Dihydroneopterin aldolase is an enzyme of folate biosynthesis, and the version from Prochlorococcus was the target for a 63-residue minibinder. The site spanned helical and strand surfaces of the enzyme, where a tryptophan and a tyrosine lay among polar and charged side chains. All the structures and binding effects described here were computed, not measured.

Target sequence: MNYFLNSNAIHIKDINLWAHVGVLESERINGQDFVLDISFWLDLDESSKLDRLDKSIDYCEAIKAVQKLSYEIKCLTIEYFSDQILNLLESLYGQVPICILLKKCSPPIKGFTGSVLIEKKRNFSSLNN

Starting binder sequence: NSIDDEIYDLAFDALMILGRIKKALNELIEENPDDGDLVDFYREAIEELDEIEAILMRIENAV

Here is the predicted structure of the unmutated complex.
Amino acid sequence: MNYFLNSNAIHIKDINLWAHVGVLESERINGQDFVLDISFWLDLDESSKLDRLDKSIDYCEAIKAVQKLSYEIKCLTIEYFSDQILNLLESLYGQVPICILLKKCSPPIKGFTGSVLIEKKRNFSSLNN
Amino acid sequence: NSIDDEIYDLAFDALMILGRIKKALNELIEENPDDGDLVDFYREAIEELDEIEAILMRIENAV
Repeated sequence: MNYFLNSNAIHIKDINLWAHVGVLESERINGQDFVLDISFWLDLDESSKLDRLDKSIDYCEAIKAVQKLSYEIKCLTIEYFSDQILNLLESLYGQVPICILLKKCSPPIKGFTGSVLIEKKRNFSSLNN
Repeated sequence: NSIDDEIYDLAFDALMILGRIKKALNELIEENPDDGDLVDFYREAIEELDEIEAILMRIENAV
């Protein structure tokens, strides 16, 4: 049932993004703050034992790549934005299990002071969710 | 490497601040659409911020 053979993870938290994403034209013109968390599930044992960078995720590269994508993208939905982030991460690191949490920090909804967050997962084995 | 990463972080932080300023100026324009002098002034400021943005993006891409 659970097919994770080596389920060690790297979690990158609180990546600040500026992005022109939203169904309102003002959101796409002005942009707004997002916060992104990325989680990768990898075989980390070889990297830890041998102190080798080529056997682990270069999280600095991931952060810079996502920040550049976020500044350049213009789209309607956080669903599409989150898919583009996942596509980018897969292009950098292959089809490893990835989870992202993408938060629109201050959505322009009158009277609402909270945030909106989407959780997206890719490349996990076929499990009962 | 370490210095290039610091330069990148500073440039990206500046781009975030610049985005917030442009957003605020556009919102002030939307709140005062009939004040032509105010609108012209804010639009000129946004154009200058766009030039700064281009400089910051060049710095970011160089490192």

The binder had two helices, and the first did most of the touching. Its Asp5 formed a salt bridge with target Lys64, while its Tyr8 lay against that lysine and hydrogen-bonded to the lysine's backbone and to target Gln67. Further along, binder Phe12 rested on target Gln67, Leu15 on target Tyr71, and Met16 on target Asn16 and Trp18. Binder Arg20 met target Trp18 and Asp33, and binder Lys23 and Asn26 reached target Asn30. From the second helix, Glu53 and Met57 contacted target Tyr71, and Asn61 hydrogen-bonded to target Lys68.

Each round edited the working design, meaning the best binder up to that point, and was judged against it.

Round 1 tried Met16Tyr in the first helix, where the methionine lay against target Asn16 and Trp18. The edit was predicted to be very harmful and was dropped. The variant could not be placed reliably on the target, so it offered no new contacts to inspect. Methionine is slim and flexible, and a plausible reading is that a broad, rigid ring did not fit the same space against the target's strand.

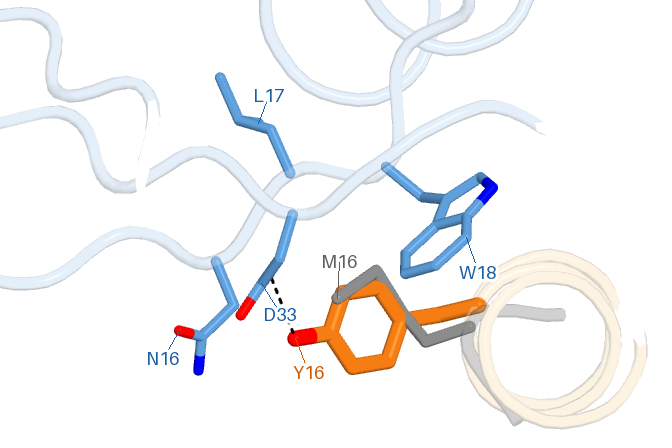
Met16Tyr near target Asn16, Leu17, Trp18 and Asp33, with the old side chain in gray, the new one in orange and target residues in blue. Dashes in these pictures mark polar contacts in a single prediction; a bond that most other predictions lack is treated as absent in the text.

Round 2 combined Tyr8Leu and Phe12Trp, a turn apart on the first helix. The tyrosine had hydrogen-bonded to target Gln67 and the backbone of Lys64, and the phenylalanine had leaned on the same glutamine. Together the edits were predicted to be harmful, and neither was kept. No dependable binding arrangement emerged. Leucine cannot make tyrosine's side-chain hydrogen bonds, and tryptophan needs more room than phenylalanine, so either edit or both could have been responsible.

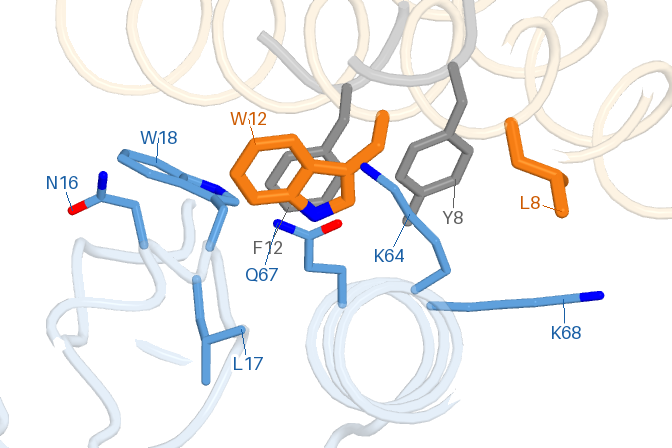
Tyr8Leu and Phe12Trp, with target Asn16, Leu17, Trp18, Lys64, Gln67 and Lys68.

In round 3, the first helix received Phe12Leu and Arg20Leu. Binder Phe12 had contacted target Gln67, while Arg20 had lain along target Trp18 and formed a salt bridge with target Asp33. This pair was predicted to be severely harmful, leaving the starting binder in place. The variant's position on the target was uncertain. Losing an aromatic ring and a charge pair at once might well undermine an interface, but this round could not separate their costs.

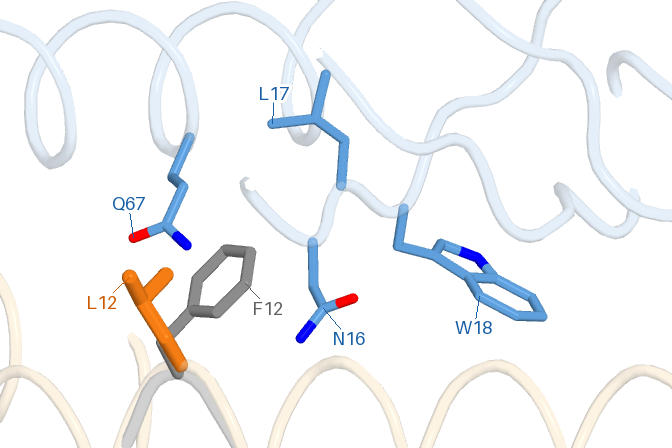
Phe12Leu, with the variant laid onto the earlier design's pose beside target Asn16, Leu17, Trp18 and Gln67.

Round 4 made an edit in each helix, Lys23Gln in the first and Glu53Arg in the second. The lysine had touched target Asn30, and the glutamate had both pressed against and hydrogen-bonded to target Tyr71. The combination was rejected, as it was predicted to be very harmful. It produced no trustworthy model of the complex. Reversing the charge at position 53 may have disrupted the bond to the tyrosine, though the shorter, neutral side chain at 23 could also have contributed.

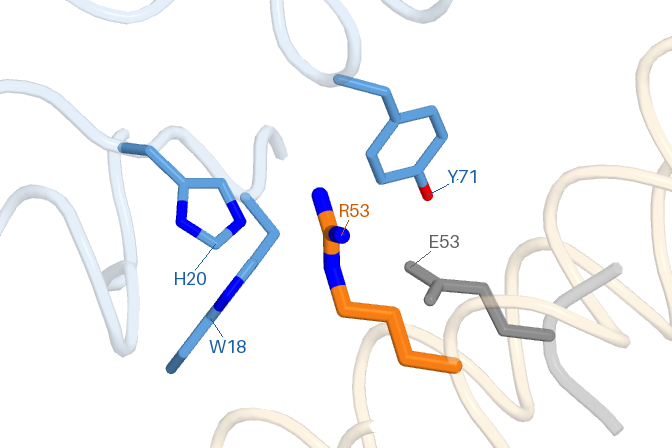
Glu53Arg alongside target Trp18, His20 and Tyr71.

Round 5 tested Met57Leu in the second helix, where the methionine rested on target Tyr71. This edit was predicted to be helpful, and the variant became the working design. Leucine kept the contact with the tyrosine. Elsewhere, binder Phe12 gained a contact with target Asn16, and binder Asn61 lost its hydrogen bond to target Lys68. Leucine has fewer rotatable bonds than methionine, so it may have covered the aromatic ring while giving up less freedom of movement.

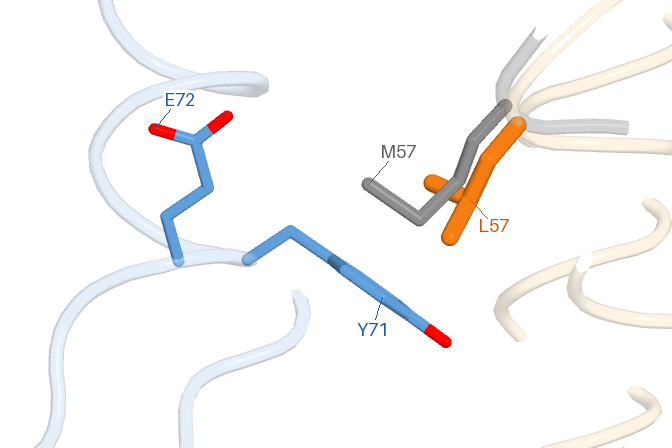
Met57Leu next to target Tyr71 and Glu72.

Round 6 applied Phe12Leu by itself. In the working design, this first-helix ring spanned target Asn16, Leu17 and Gln67. The edit was predicted to be highly harmful, so phenylalanine stayed. With leucine there, the binder found no convincing placement on the target. The ring had reached both the strand and the helix of the site, and a smaller, branched side chain probably could not do the same. Removing it was costly even with binder Arg20 intact.

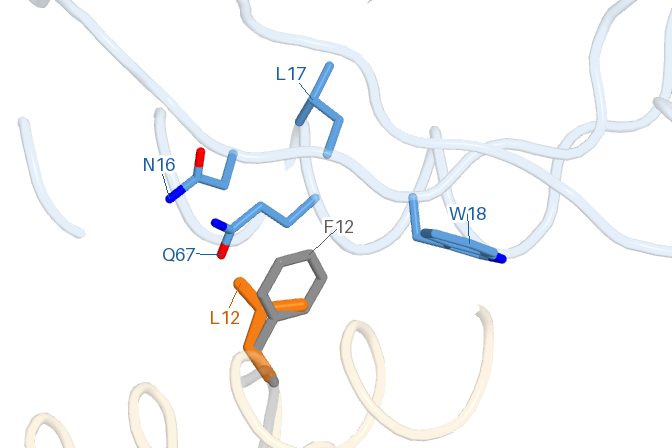
Phe12Leu superimposed on the earlier design's pose, with target Asn16, Leu17, Trp18 and Gln67.

Round 7 brought Gly19Ser, at a first-helix position that had only grazed target Trp18 and Asn30. Serine was predicted to be helpful and was carried forward. It settled against target Trp18 and hydrogen-bonded to target Tyr71, while binder Lys23 also picked up a contact with the tryptophan. Glycine has no side chain, so the likely explanation is that serine filled a small gap and supplied a hydroxyl within reach of the tyrosine's own.

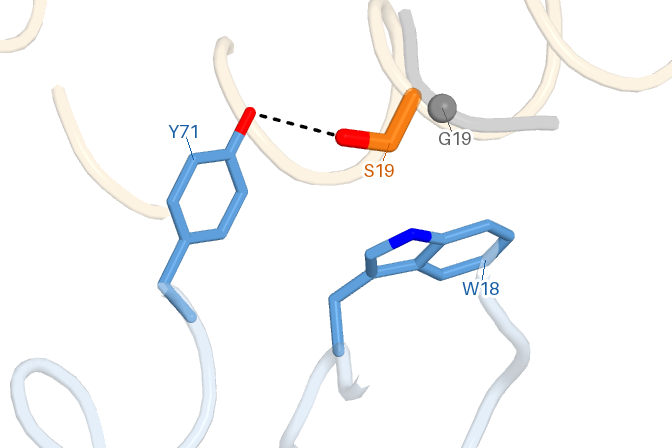
Gly19Ser with target Trp18 and Tyr71.

The edit in round 8 was Glu60Arg, near the end of the second helix, where the glutamate had no consistent partner on the target. It was predicted to be very harmful and was discarded. The arginine merely brushed target Gln67, Lys68 and Tyr71, contacts too light to explain so large an effect. One possibility is electrostatic, since the edit exchanged a negative charge for a positive one close to a target lysine.

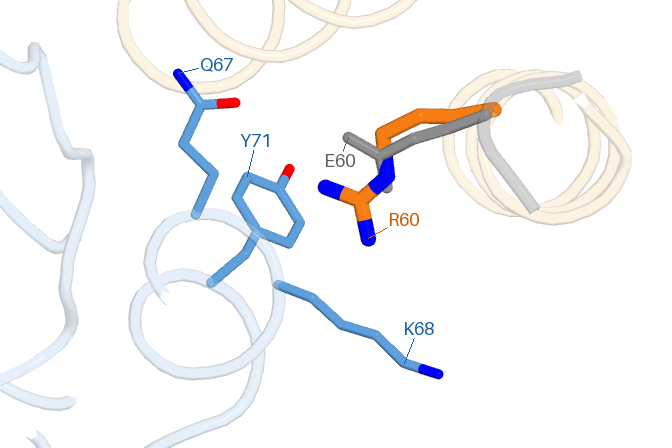
Glu60Arg near target Gln67, Lys68 and Tyr71.

Round 9 tried Asp50Glu, lengthening a second-helix side chain that made no lasting contact with the target. The edit was predicted to be harmless but no improvement, and the working design kept its aspartate. Glutamate did not engage the target either. Preserving the charge at a position outside the interface presumably left little to change.

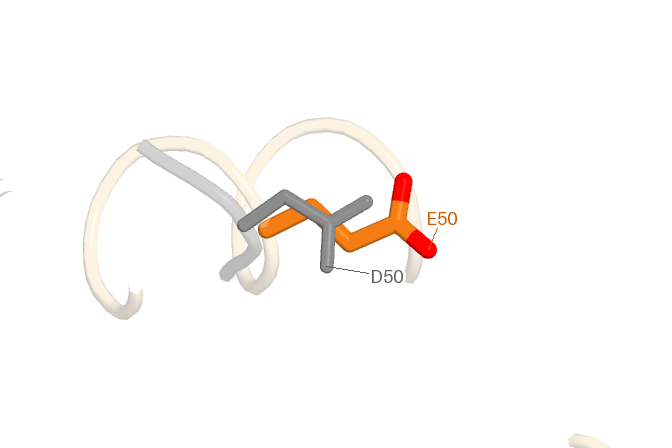
Asp50Glu, with no target residue close enough to be drawn.

Round 10 paired Asp5Phe with Met16Leu in the first helix. At this stage, the aspartate touched target Cys60 and formed its salt bridge with target Lys64, while the methionine lay on target Leu17 and Trp18. The pair was predicted to be helpful, and both edits entered the working design.

Binder Phe5 spread across target Cys60, Ile63 and Lys64, and binder Leu16 sat against target Asn16 and Trp18. A backbone hydrogen bond also appeared between the binder's terminal Val63 and target Lys64, while binder Phe12 lost touch with target Asn16. Covering a nonpolar patch, including the lysine's hydrocarbon stem, may have been worth more than the salt bridge, and leucine may have fitted the strand more neatly. Neither edit was tested alone, so the credit belonged to the pair.

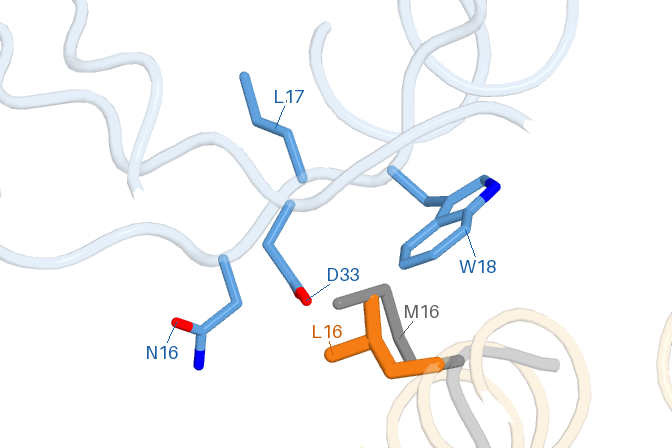
Met16Leu beside target Asn16, Leu17, Trp18 and Asp33.

In round 11, Tyr8Ala replaced the first-helix ring that lay on target Lys64 and Gln67 and hydrogen-bonded to the glutamine. Alanine was predicted to be harmful and was not adopted. It still touched the lysine but no longer reached the glutamine. Meanwhile, binder Phe12 gained a contact with target Tyr71, and binder Leu16 lost its contact with target Asn16. Tyrosine's reach and hydroxyl probably both mattered, a reading also consistent with the leucine variant in round 2.

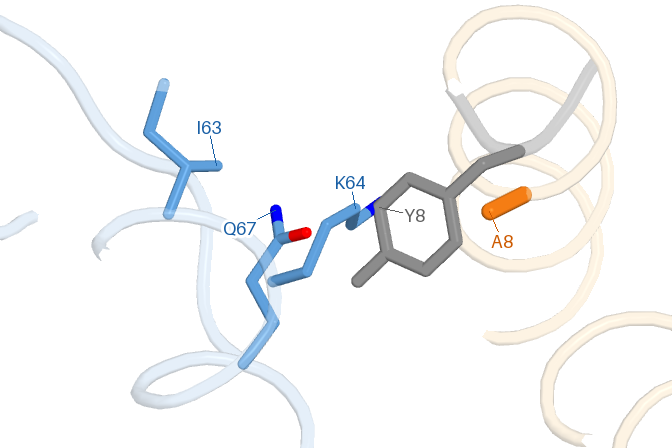
Tyr8Ala with target Ile63, Lys64 and Gln67.

Round 12 made Tyr42Phe in the second helix, at a residue with no regular contact with the target. Predicted to be harmless, with no real gain, the edit was left out. Phenylalanine likewise stayed clear of the interface, which suggested that the hydroxyl at this position had little bearing on modelled binding.

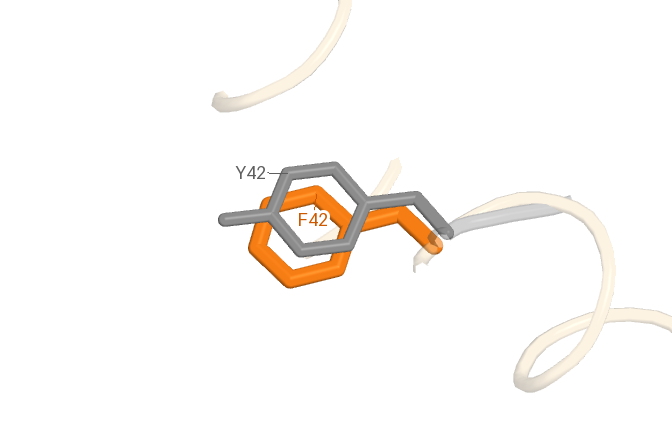
Tyr42Phe, with no target residue near enough to appear.

Round 13 joined Phe12Gln and Lys23Ser in the first helix. The phenylalanine had rested on target Gln67, and the lysine on target Trp18 and Asn30. These edits were predicted to be strongly harmful together, and the working design was unchanged. Binder Gln12 still met target Gln67, while Ser23 kept the tryptophan contact but fell short of target Asn30. Binder Leu15 came away from target Tyr71, and binder Leu16 gained target Leu17. A polar amide may have been a poor substitute for the ring, in keeping with round 6, but the shortened side chain at 23 could have shared the blame.

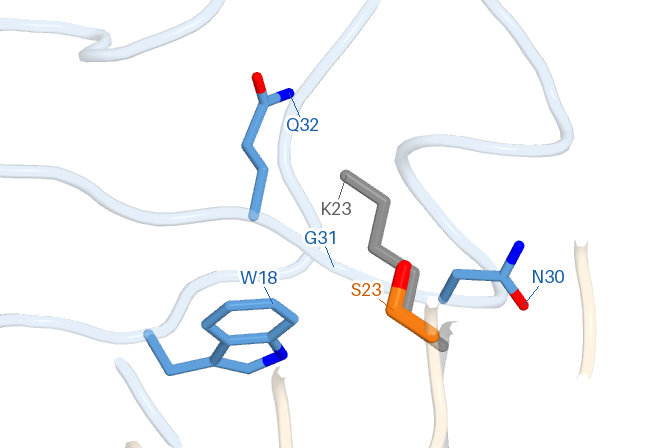
Lys23Ser near target Trp18, Asn30, Gly31 and Gln32.

For round 14, the edit was Ile55Val, at a second-helix residue that had no stable contact with the target. It was predicted to be harmful, and isoleucine was retained. Valine made no such contact either, so the interface did not explain the result. Perhaps the smaller side chain supported the binder's own fold less well.

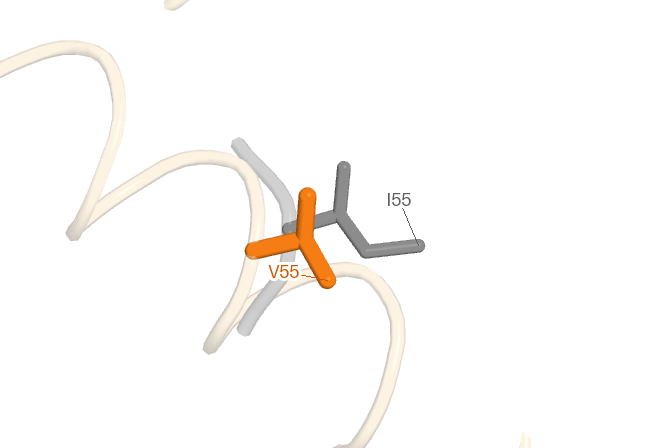
Ile55Val, with no target residue within drawing distance.

Round 15 tested Asn61Asp at the end of the second helix, where the asparagine by then only skimmed target Lys68. The edit was predicted to be harmless, though without benefit, and was not taken up. Aspartate formed no persistent contact with the target. An acid near a lysine might seem to promise a salt bridge, but this one was apparently not positioned to hold it.

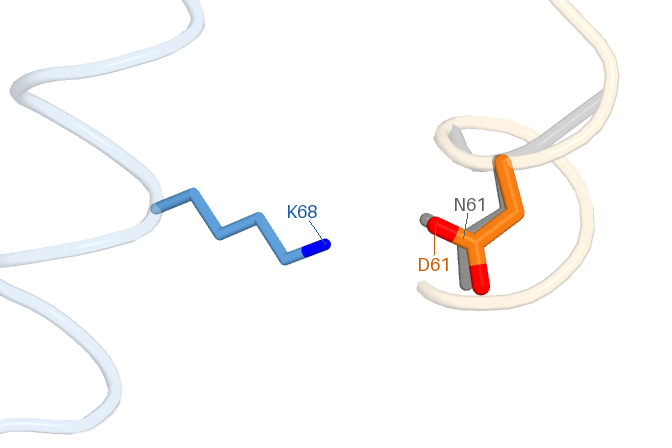
Asn61Asp with target Lys68.

Round 16 tried Leu16Ala in the first helix, where the leucine pressed on target Asn16 and Trp18. This edit was predicted to be very harmful, and leucine remained. Alanine made only glancing contact with the tryptophan and lost the asparagine. Taken with the earlier variants here, that suggested a preferred size and shape: alanine was too small, tyrosine too bulky or rigid, and methionine and leucine fell within the range.

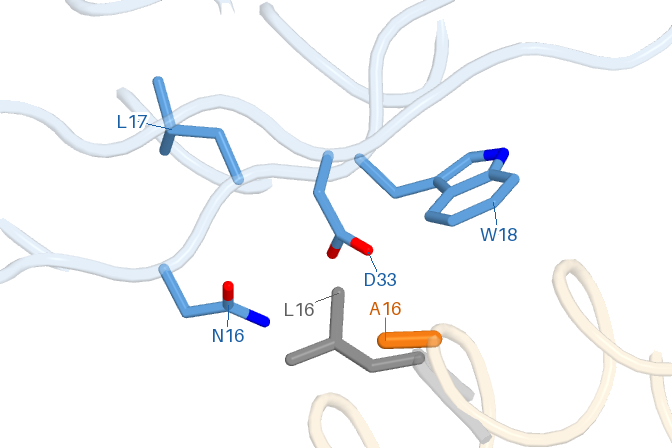
Leu16Ala beside target Asn16, Leu17, Trp18 and Asp33.

The best design overall was the one reached in round 10, carrying Asp5Phe, Met16Leu, Gly19Ser and Met57Leu. It was predicted to be a far better binder than the starting design, and its interface was modelled with confidence.

Final binder sequence: NSIDFEIYDLAFDALLILSRIKKALNELIEENPDDGDLVDFYREAIEELDEIEAILLRIENAV

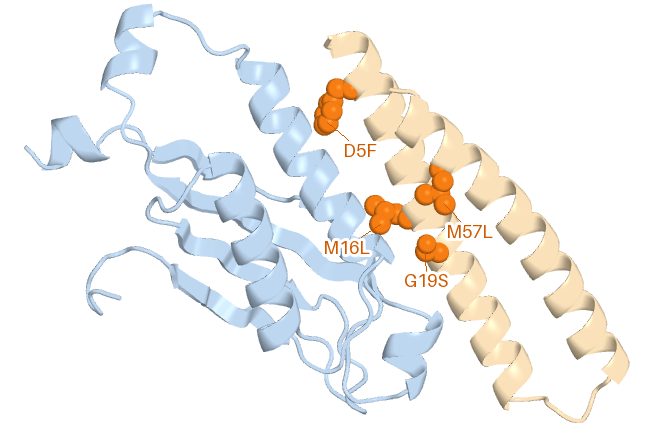
The whole final complex, with the target in pale blue, the binder in pale orange and the side chains changed by Asp5Phe, Met16Leu, Gly19Ser and Met57Leu as orange spheres.

Against this target, the predictions favored a binder that surrounded target Trp18 and Tyr71 with closely fitting side chains. The tryptophan was served by a medium-sized aliphatic residue at binder position 16 and by the long side chains of binder Arg20 and Lys23, which also reached target Asp33 and Asn30, respectively. The tyrosine was served by binder leucines at 15 and 57 and a hydrogen-bonding glutamate at 53. A small serine at binder position 19 linked the two rings. The case for positions 15, 20, 23 and 53 rested mainly on their contacts, since none was edited alone.

Along the target helix, the predictions favored aromatic residues on the binder: phenylalanine at 12, tyrosine at 8 for its reach and hydrogen bond to target Gln67, and, at least in company with Leu16, phenylalanine at 5 over target Cys60, Ile63 and Lys64. They argued against shrinking binder positions 8, 12 or 16, putting tyrosine at 16, placing arginine at 60 near target Lys68, or trimming binder Ile55, even though it lay outside the interface.